Side-chain swaps in a nanobody designed against an anti-sigma factor antagonist

The target was an anti-sigma factor antagonist from Planctomycetota: MSDAFRIERHGDVAVVVPSSEVESLQWELIEEAADLVVAPISQMEVPMVVIDLSEVEFFGSVFLSLLLRTWKSVYQQGGTMVLCGVSQRARELLKLTALDTLWAIYETREEAMQVLQAD

The starting nanobody, numbered sequentially along its chain, was: EVQLVESGGGLVQAGESLRLSCAASGSISRIYFMGWYRQPPGKQREGVAAILLGDFTFYAESVKGRFAISKANAKNTVYLQMNSLRPEDTAVYYCKVEDLLGDYWGQGTQVTVSS

Here is the predicted structure of the unmutated complex.
């Protein structure tokens, strides 16, 4: 579980880097996974979060639920969450669920960081 | 502002059935998770069954084939049909609903299965 995510702090921005393990995330672990991701973000005053999906080719409804929980925590704290590095397959899922209208998606982590740091 | 009302728990004998229901009221936005958790006596809360975005259903291995989760979207209600109950199914059962605005938990309903 703890190997499924890496969280990097770059000033006021947290970059969450899921590994390919999230492609098979079991639903029974969703509460535990959420605690691992949300807890560090909840410690930030105004979280600015990049979800870097460059190591993930696809994901299912379990990981989508985790992304939604993470976004809600960020939003409730007055912050911003964006995605980057999203594969073609993952983009198709986001379009099917209309979540591509909820989250801004950038090609690279550097683009996403520039937008969040520009305020 | 959103309230979850659980019902259907009780005391039954092993092998019998119960049906739990959980109705959400208030201003509900786009639901993406409806599920049931349980906390057996002296144990950590564990997932039992869930319906996720896209209407995919999931079950704990210990309940597969015995329990069935379903929903009625027009009523914002999730159900758990629990068949072939065993003493180890004894727990407080909680429903959870997540939408784009919040996470909501029910108050819990006791299910007791005697041998």
């Amino acid at each position: 579980m703890s190997d499924a995510f890496r969280i990097e702090r770059h000033g006021d921005v947290a970059v969450v880097v899921p590994s390919s393990e999230v492609e098979s995330l079991q639903w029974e672990l969703i509460e535990e996974a959420a605690d691992l991701v949300v807890a560090p973000i909840s410690q930030m005053e105004v979280p600015m979060v990049v979800i870097d999906l460059s190591e993930v080719e696809f994901f299912g409804s379990v990981f989508l639920s985790l992304l939604l929980r993470t976004w809600k925590s960020v939003y409730q704290q007055g912050g911003t969450m964006v995605l980057c590095g999203v594969s073609q397959r993952a983009r198709e899922l986001l379009k099917l669920t209309a979540l591509d209208t909820l989250w801004a998606i950038y090609e690279t982590r550097e683009e996403a960081m520039q937008v969040l740091q520009a305020d | 502002e959103v309230q979850l009302v659980e019902s259907g728990g009780g005391l039954v004998q092993a092998g019998e059935s119960l049906r739990l229901s959980c109705a959400a009221s208030g201003s509900i936005s786009r639901i993406y998770f409806m599920g049931w958790y349980r906390q057996p006596p002296g144990k950590q809360r564990e997932g039992v069954a869930a319906i996720l975005l896209g209407d995919f259903t999931f079950y704990a291995e210990s309940v597969k084939g015995r329990f069935a989760i379903s929903k009625a979207n027009a009523k914002n209600t999730v159900y758990l049909q629990m068949n072939s109950l065993r003493p180890e199914d004894t727990a407080v059962y909680y429903c959870k609903v997540e939408d784009l605005l919040g996470d909501y938990w029910g108050q819990g309903t006791q299910v007791t299965v005697s041998s």

None of these binders was made or assayed; all structures and binding effects are predictions.

The first variant combined Y32V and L100W. In the binder's CDR1 loop, Tyr32 lay against target Ser65, Leu68 and Lys72 and hydrogen-bonded to the lysine, while Leu100 in CDR3 grazed target Leu68, Trp71 and Lys72. Introduced into the binder, the pair gave a severely compromised predicted affinity. No reliable binding geometry emerged, so the loss of the tyrosine could not be separated from the added bulk of tryptophan. The starting design was kept.

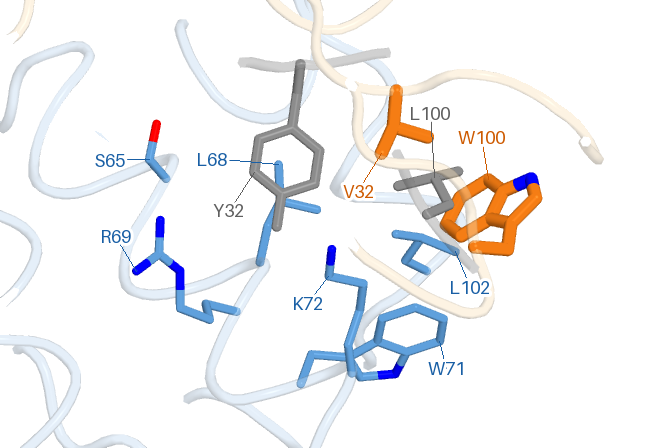
Y32V and L100W, with old side chains in gray, new ones in orange, and target residues including Leu68, Trp71 and Lys72 in blue. Here and below, any dashes link polar atoms that lie close in one sampled model; the text goes by what most predictions agree on, which may be fewer bonds.

The swaps I28L in CDR1 and D55N in CDR2 altered residues with no lasting target contact. Modelled binding remained comparable, and neither was adopted. Binder Leu53 gained contact with target Ser61 and Leu64, and binder Phe56 with Ser61, but the new side chains stayed out of the interface, which probably explained their tolerance.

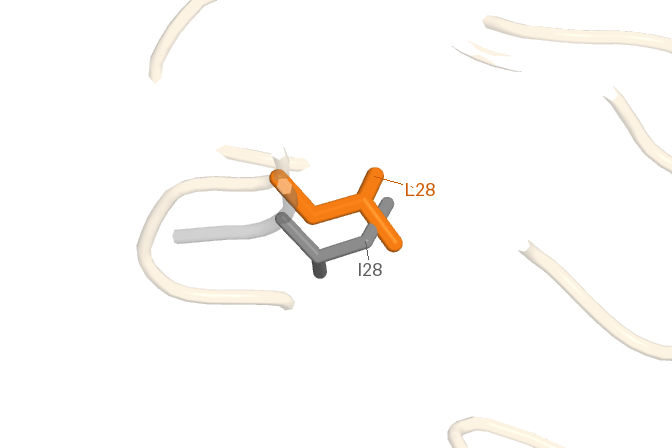
I28L, with no target residue near enough to be drawn.

Next, Y32H was paired with F56L, replacing the tyrosine beside target Lys72 and a CDR2 phenylalanine that skimmed target Ser61. The pair was predicted to leave binding essentially unchanged and was set aside. His32 still met target Leu68 and hydrogen-bonded to Lys72, Leu56 remained peripheral, and binder Glu98 gained a salt bridge to Lys72. Histidine, also a polar ring, apparently covered much of the tyrosine's role here.

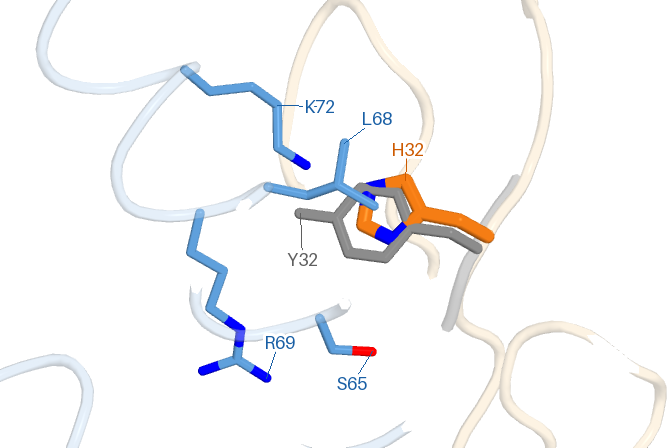
Y32H beside target Ser65, Leu68, Arg69 and Lys72.

In CDR3, L101Q and D103E changed a leucine that made a backbone hydrogen bond to target Gln76 and an aspartate that formed a salt bridge with target Lys72. Together they gave a far lower computed affinity and were discarded. The complex could not be modelled with confidence. Glutamate retains the charge, so its extra length or the loss of the leucine may have been responsible.

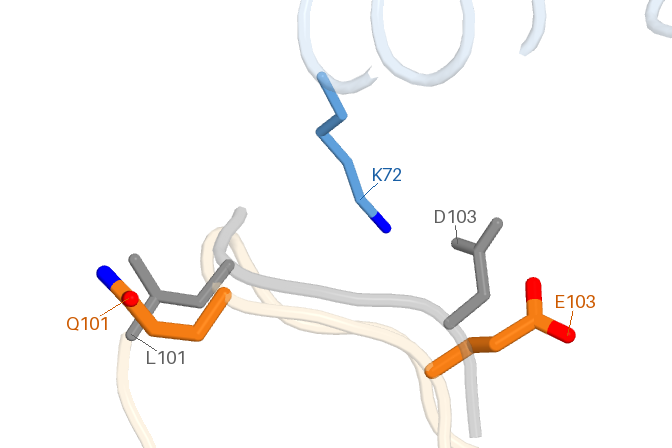
L101Q and D103E with target Lys72.

Another CDR3 variant, L100D with L101R, put charges in place of the leucines near target Trp71 and Gln76. Predicted binding deteriorated sharply, and the starting design stood. There was no dependable structure to inspect, although an aspartate would plausibly be costly to bury near the nonpolar Leu68 and Trp71 of the target.

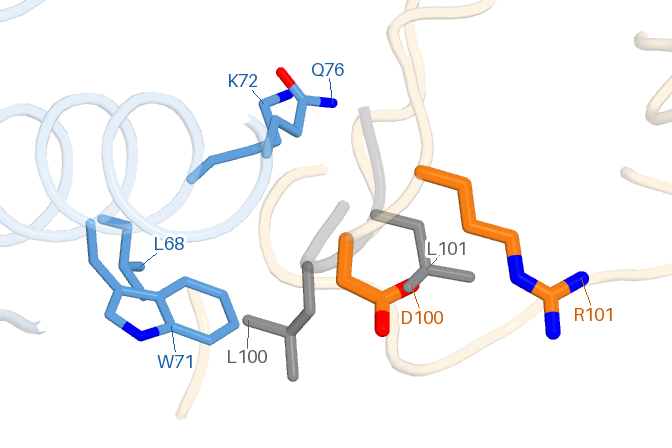
L100D and L101R with target Leu68, Trp71, Lys72 and Gln76.

L52D and D99N came next. Binder Leu52 in CDR2 rested on target Ser61 and Val62, and Asp99 in CDR3 made a backbone hydrogen bond to target Lys72. The swaps were predicted to weaken binding greatly and were dropped. The binder's placement became uncertain. Pressing a carboxylate against valine was a likely penalty, though the loss of charge at position 99 could also have mattered.

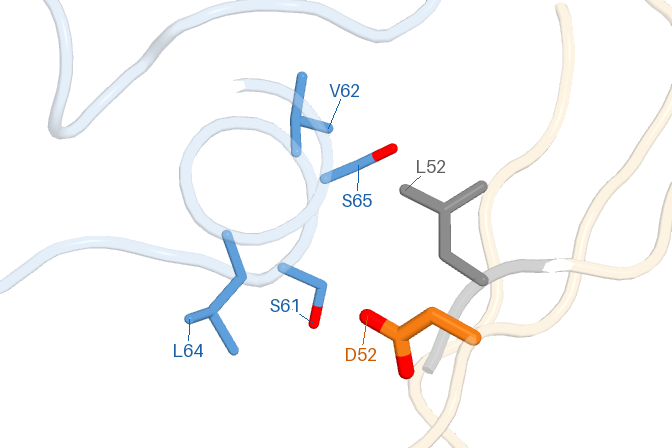
L52D with target Ser61, Val62, Leu64 and Ser65.

The pair D99Y and L101T replaced residues linked through backbone hydrogen bonds to target Lys72 and Gln76. Modelled affinity was heavily compromised, and neither swap was retained. No trustworthy arrangement was found. Backbone bonds need no particular side chain, but side chains influence loop shape, so CDR3 may have been distorted.

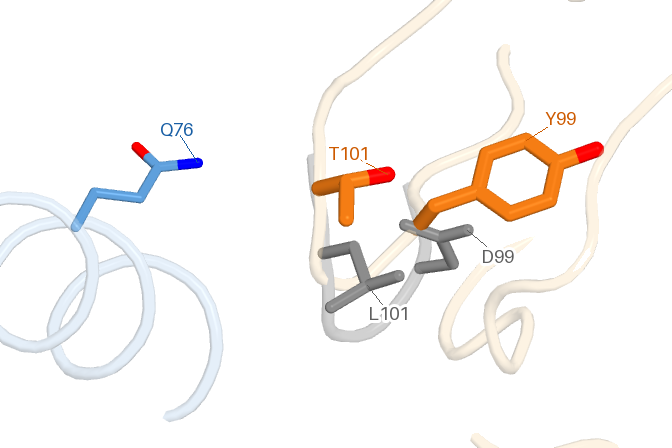
D99Y and L101T with target Gln76.

Y32L was then combined with L53F, removing the tyrosine's ring and hydroxyl and enlarging a CDR2 leucine that touched target Thr97. Computed binding deteriorated, though less steeply than with the preceding pair, and the variant was rejected. Its contacts could not be assigned reliably. Leucine cannot make a side-chain hydrogen bond to target Lys72, which was one possible cost.

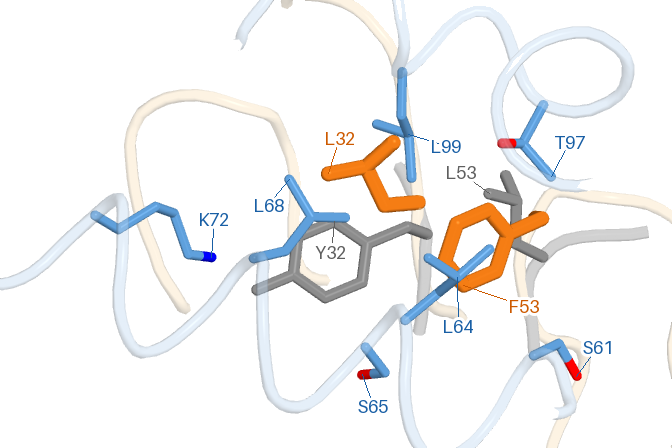
Y32L and L53F among target residues including Leu64, Leu68, Lys72 and Thr97.

F33L and L100Y altered a CDR1 phenylalanine without persistent target contact and the leucine at the edge of target Trp71. They were predicted to weaken binding substantially and were not kept. No convincing complex resulted. An aromatic residue may have been too bulky at position 100, or binder Phe33 may have supported its own loop.

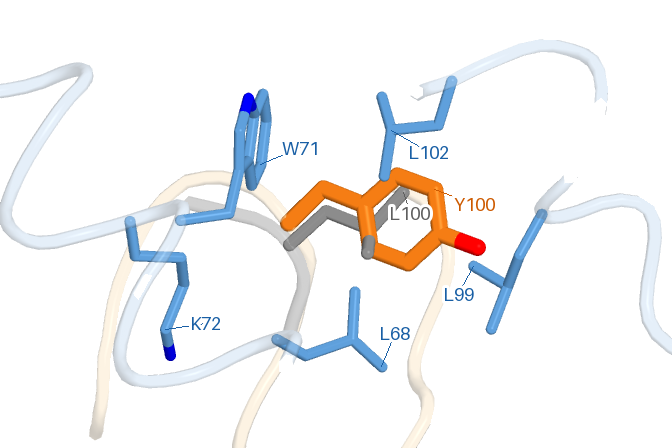
L100Y near target Leu68, Trp71 and Lys72.

With A50L and L101V, the changes fell on a CDR2 alanine lying against target Trp27 and on the leucine beside target Gln76. The resulting predicted affinity was much poorer, so both were abandoned. The binding geometry was unresolved, leaving crowding of the tryptophan and disturbance of CDR3 as possible causes.

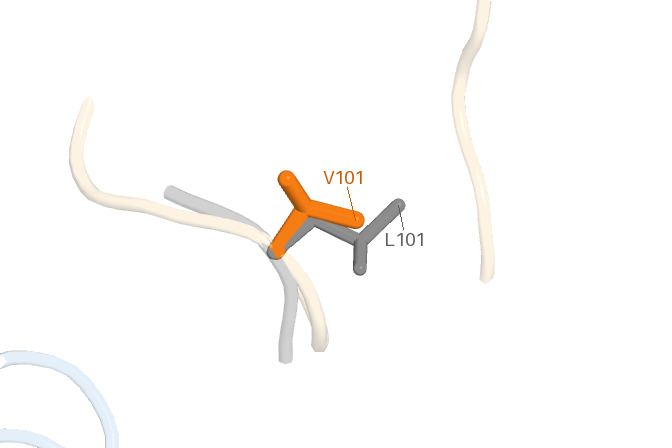
L101V laid onto the earlier design's pose, with no target residue close enough to show.

Y32D and D99E changed two binder residues that hydrogen-bonded to target Lys72, the second through the backbone. Modelled binding deteriorated severely, and the starting nanobody remained the best design so far. No credible pose was obtained. An acid near a lysine can be favorable, but any attraction apparently failed to offset the lost ring or the longer side chain at position 99.

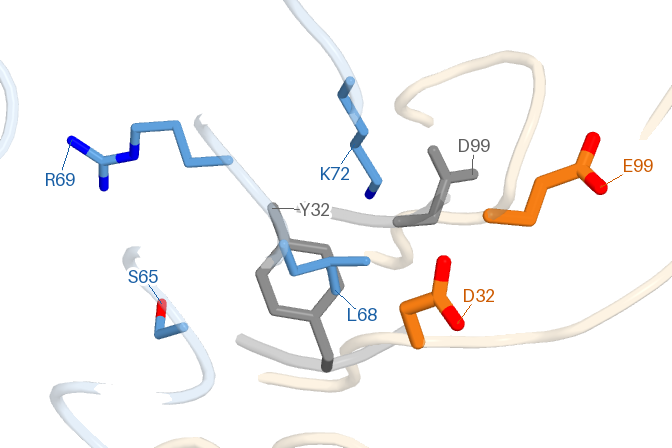
Y32D and D99E with target Ser65, Leu68, Arg69 and Lys72.

In CDR2, F56L returned alongside F58M. Phe56 had only brushed target Ser61, whereas Phe58 sat against target Trp27 and Val62. The pair was predicted to strengthen binding, and this became the best design so far. Leu56 reached target Leu93 and Thr97, and Met58 spread across Trp27, Ser61, Val62 and Ser65. Binder Tyr37, Leu52 and Leu53 gained contact with target Trp27, Ser65 and Leu99, respectively, although binder Arg30 and Tyr37 lost hydrogen bonds. Flexible methionine may have let the loop settle more closely. F56L had brought no gain alongside Y32H, but neither swap was examined alone.

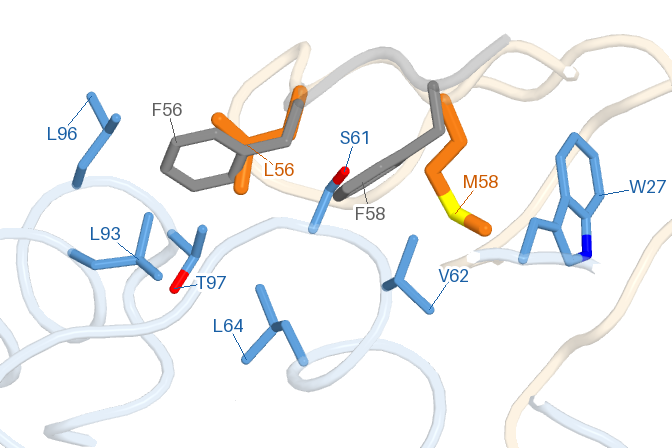
F56L and F58M, with the old binder laid onto the new pose, near target Trp27, Val62, Leu93 and Thr97.

On this background, L53P and L100A replaced leucines that now touched target Leu99 and Trp71, respectively. They gave a greatly improved computed affinity, and both were carried forward. Pro53 met target Leu68, while Ala100 fitted against Trp71 and Tyr75. Binder Tyr32 exchanged its packing against target Lys72 for Trp71 and Leu102, and binder Arg30 regained its hydrogen bond to the backbone of target Thr97. Proline may have stiffened CDR2, and alanine may have allowed CDR3 a closer approach, but their separate contributions were unknown.

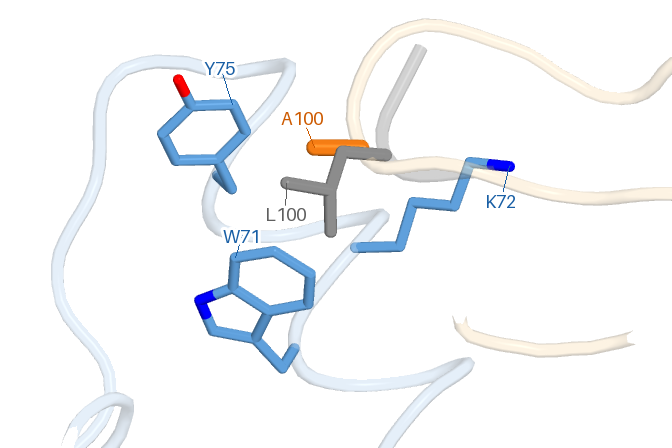
L100A with target Trp71, Lys72 and Tyr75.

I31V and M58Q then changed a CDR1 isoleucine lacking stable target contact and the methionine spanning target Trp27, Ser61, Val62 and Ser65. Predicted binding deteriorated markedly, and both swaps were discarded. Val31 also stayed clear of the target. Gln58 kept Trp27 and hydrogen-bonded to Ser65 but left Ser61 and Val62, while binder Phe33 and Tyr37 lost contact with Trp27. The new hydrogen bond was probably poor compensation for the lost nonpolar packing.

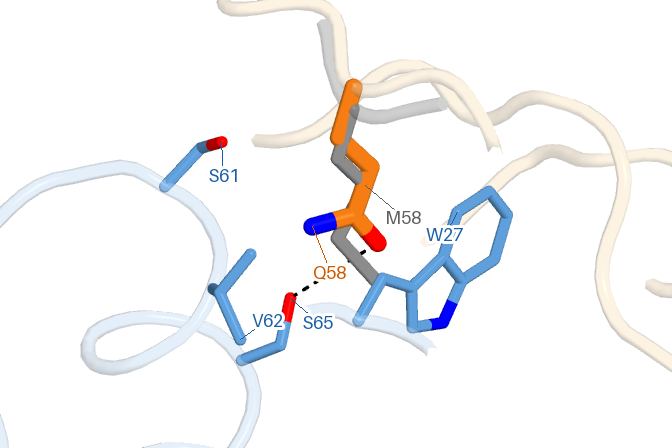
M58Q with target Trp27, Ser61, Val62 and Ser65.

Y32H was revisited with L101V. By now binder Tyr32 touched target Leu68, Trp71 and Leu102, and binder Leu101 scarcely reached target Gln76. The pair was predicted to weaken binding drastically and was not adopted. His32 held no lasting contact, Val101 remained marginal, and binder Arg30 lost its bond to target Thr97. Histidine, tolerated earlier, may have suited these more hydrophobic surroundings less well, although the valine could also have been responsible.

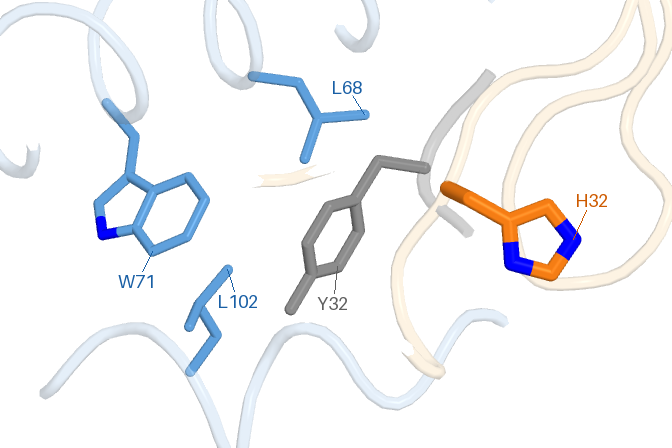
Y32H with target Leu68, Trp71 and Leu102.

R30Y and Y59L replaced a CDR1 arginine that hydrogen-bonded to the backbone of target Thr97 and Ala98, and a CDR2 tyrosine in glancing contact with target Trp27. Introduced together, they gave an improved predicted affinity and were kept. Tyr30 lay against target Trp71, while Leu59 stayed peripheral. Binder Tyr32 returned to target Lys72 at the expense of Leu102, binder Glu98 formed a salt bridge with target Arg69, and binder Glu61 lost its contacts with target Glu28. The aromatic packing and salt bridge may have outweighed the losses.

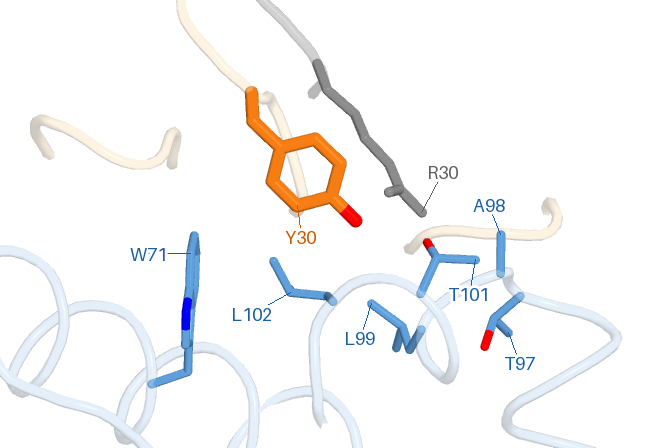
R30Y among target residues including Trp71, Thr97 and Ala98.

M58L and A100Q altered the methionine on target Trp27, Ser61 and Val62 and the alanine on target Trp71 and Tyr75. Modelled binding deteriorated, and the variant was set aside. Both new residues kept those partners, and Gln100 added a hydrogen bond to Tyr75. Apart from binder Tyr37 leaving target Trp27, the contacts offered little explanation.

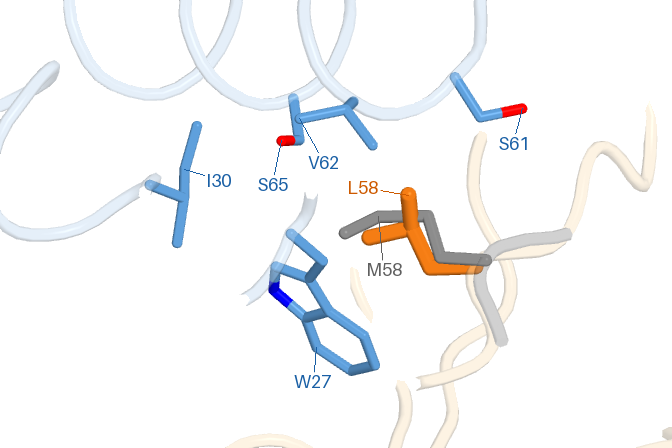
M58L near target Trp27, Ser61 and Val62.

The best design overall carried R30Y, L53P, F56L, F58M, Y59L and L100A. Its interface was modelled with confidence, and it was predicted to bind far better than the starting nanobody.

Its sequence was: EVQLVESGGGLVQAGESLRLSCAASGSISYIYFMGWYRQPPGKQREGVAAILPGDLTMLAESVKGRFAISKANAKNTVYLQMNSLRPEDTAVYYCKVEDALGDYWGQGTQVTVSS

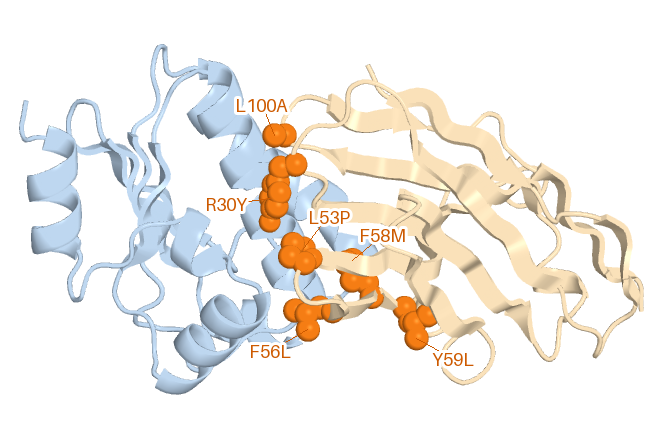
The whole final complex, with the target in pale blue, the binder in pale orange, and side chains that differ from the start as orange spheres.

The predictions favored a binder that covered two largely nonpolar patches. Around target Trp27 and Ser61 to Ser65, binder Phe33, Tyr37, a small Ala50, Leu52, Leu56 and a flexible Met58 supplied the packing. Around target Leu68, Trp71 and Tyr75, the preferred combination was tyrosine at binder positions 30 and 32, proline at 53 and alanine at 100. Alongside these patches, acidic binder residues Glu98 and Asp103 paired with target Arg69 and Lys72, and the CDR3 backbone hydrogen-bonded to target Lys72 and Gln76.

Because the swaps came in pairs, advice on any single binder position remains an inference. The predictions disfavored variants with a nonaromatic residue at 32, added bulk at 50, an acid at 52, glutamine or leucine at 58, or an aromatic or polar residue at 100. Every variant that altered binder Asp99 or Leu101 was also predicted to bind far more weakly, so the models favored leaving both intact, even though their hydrogen bonds ran through the backbone.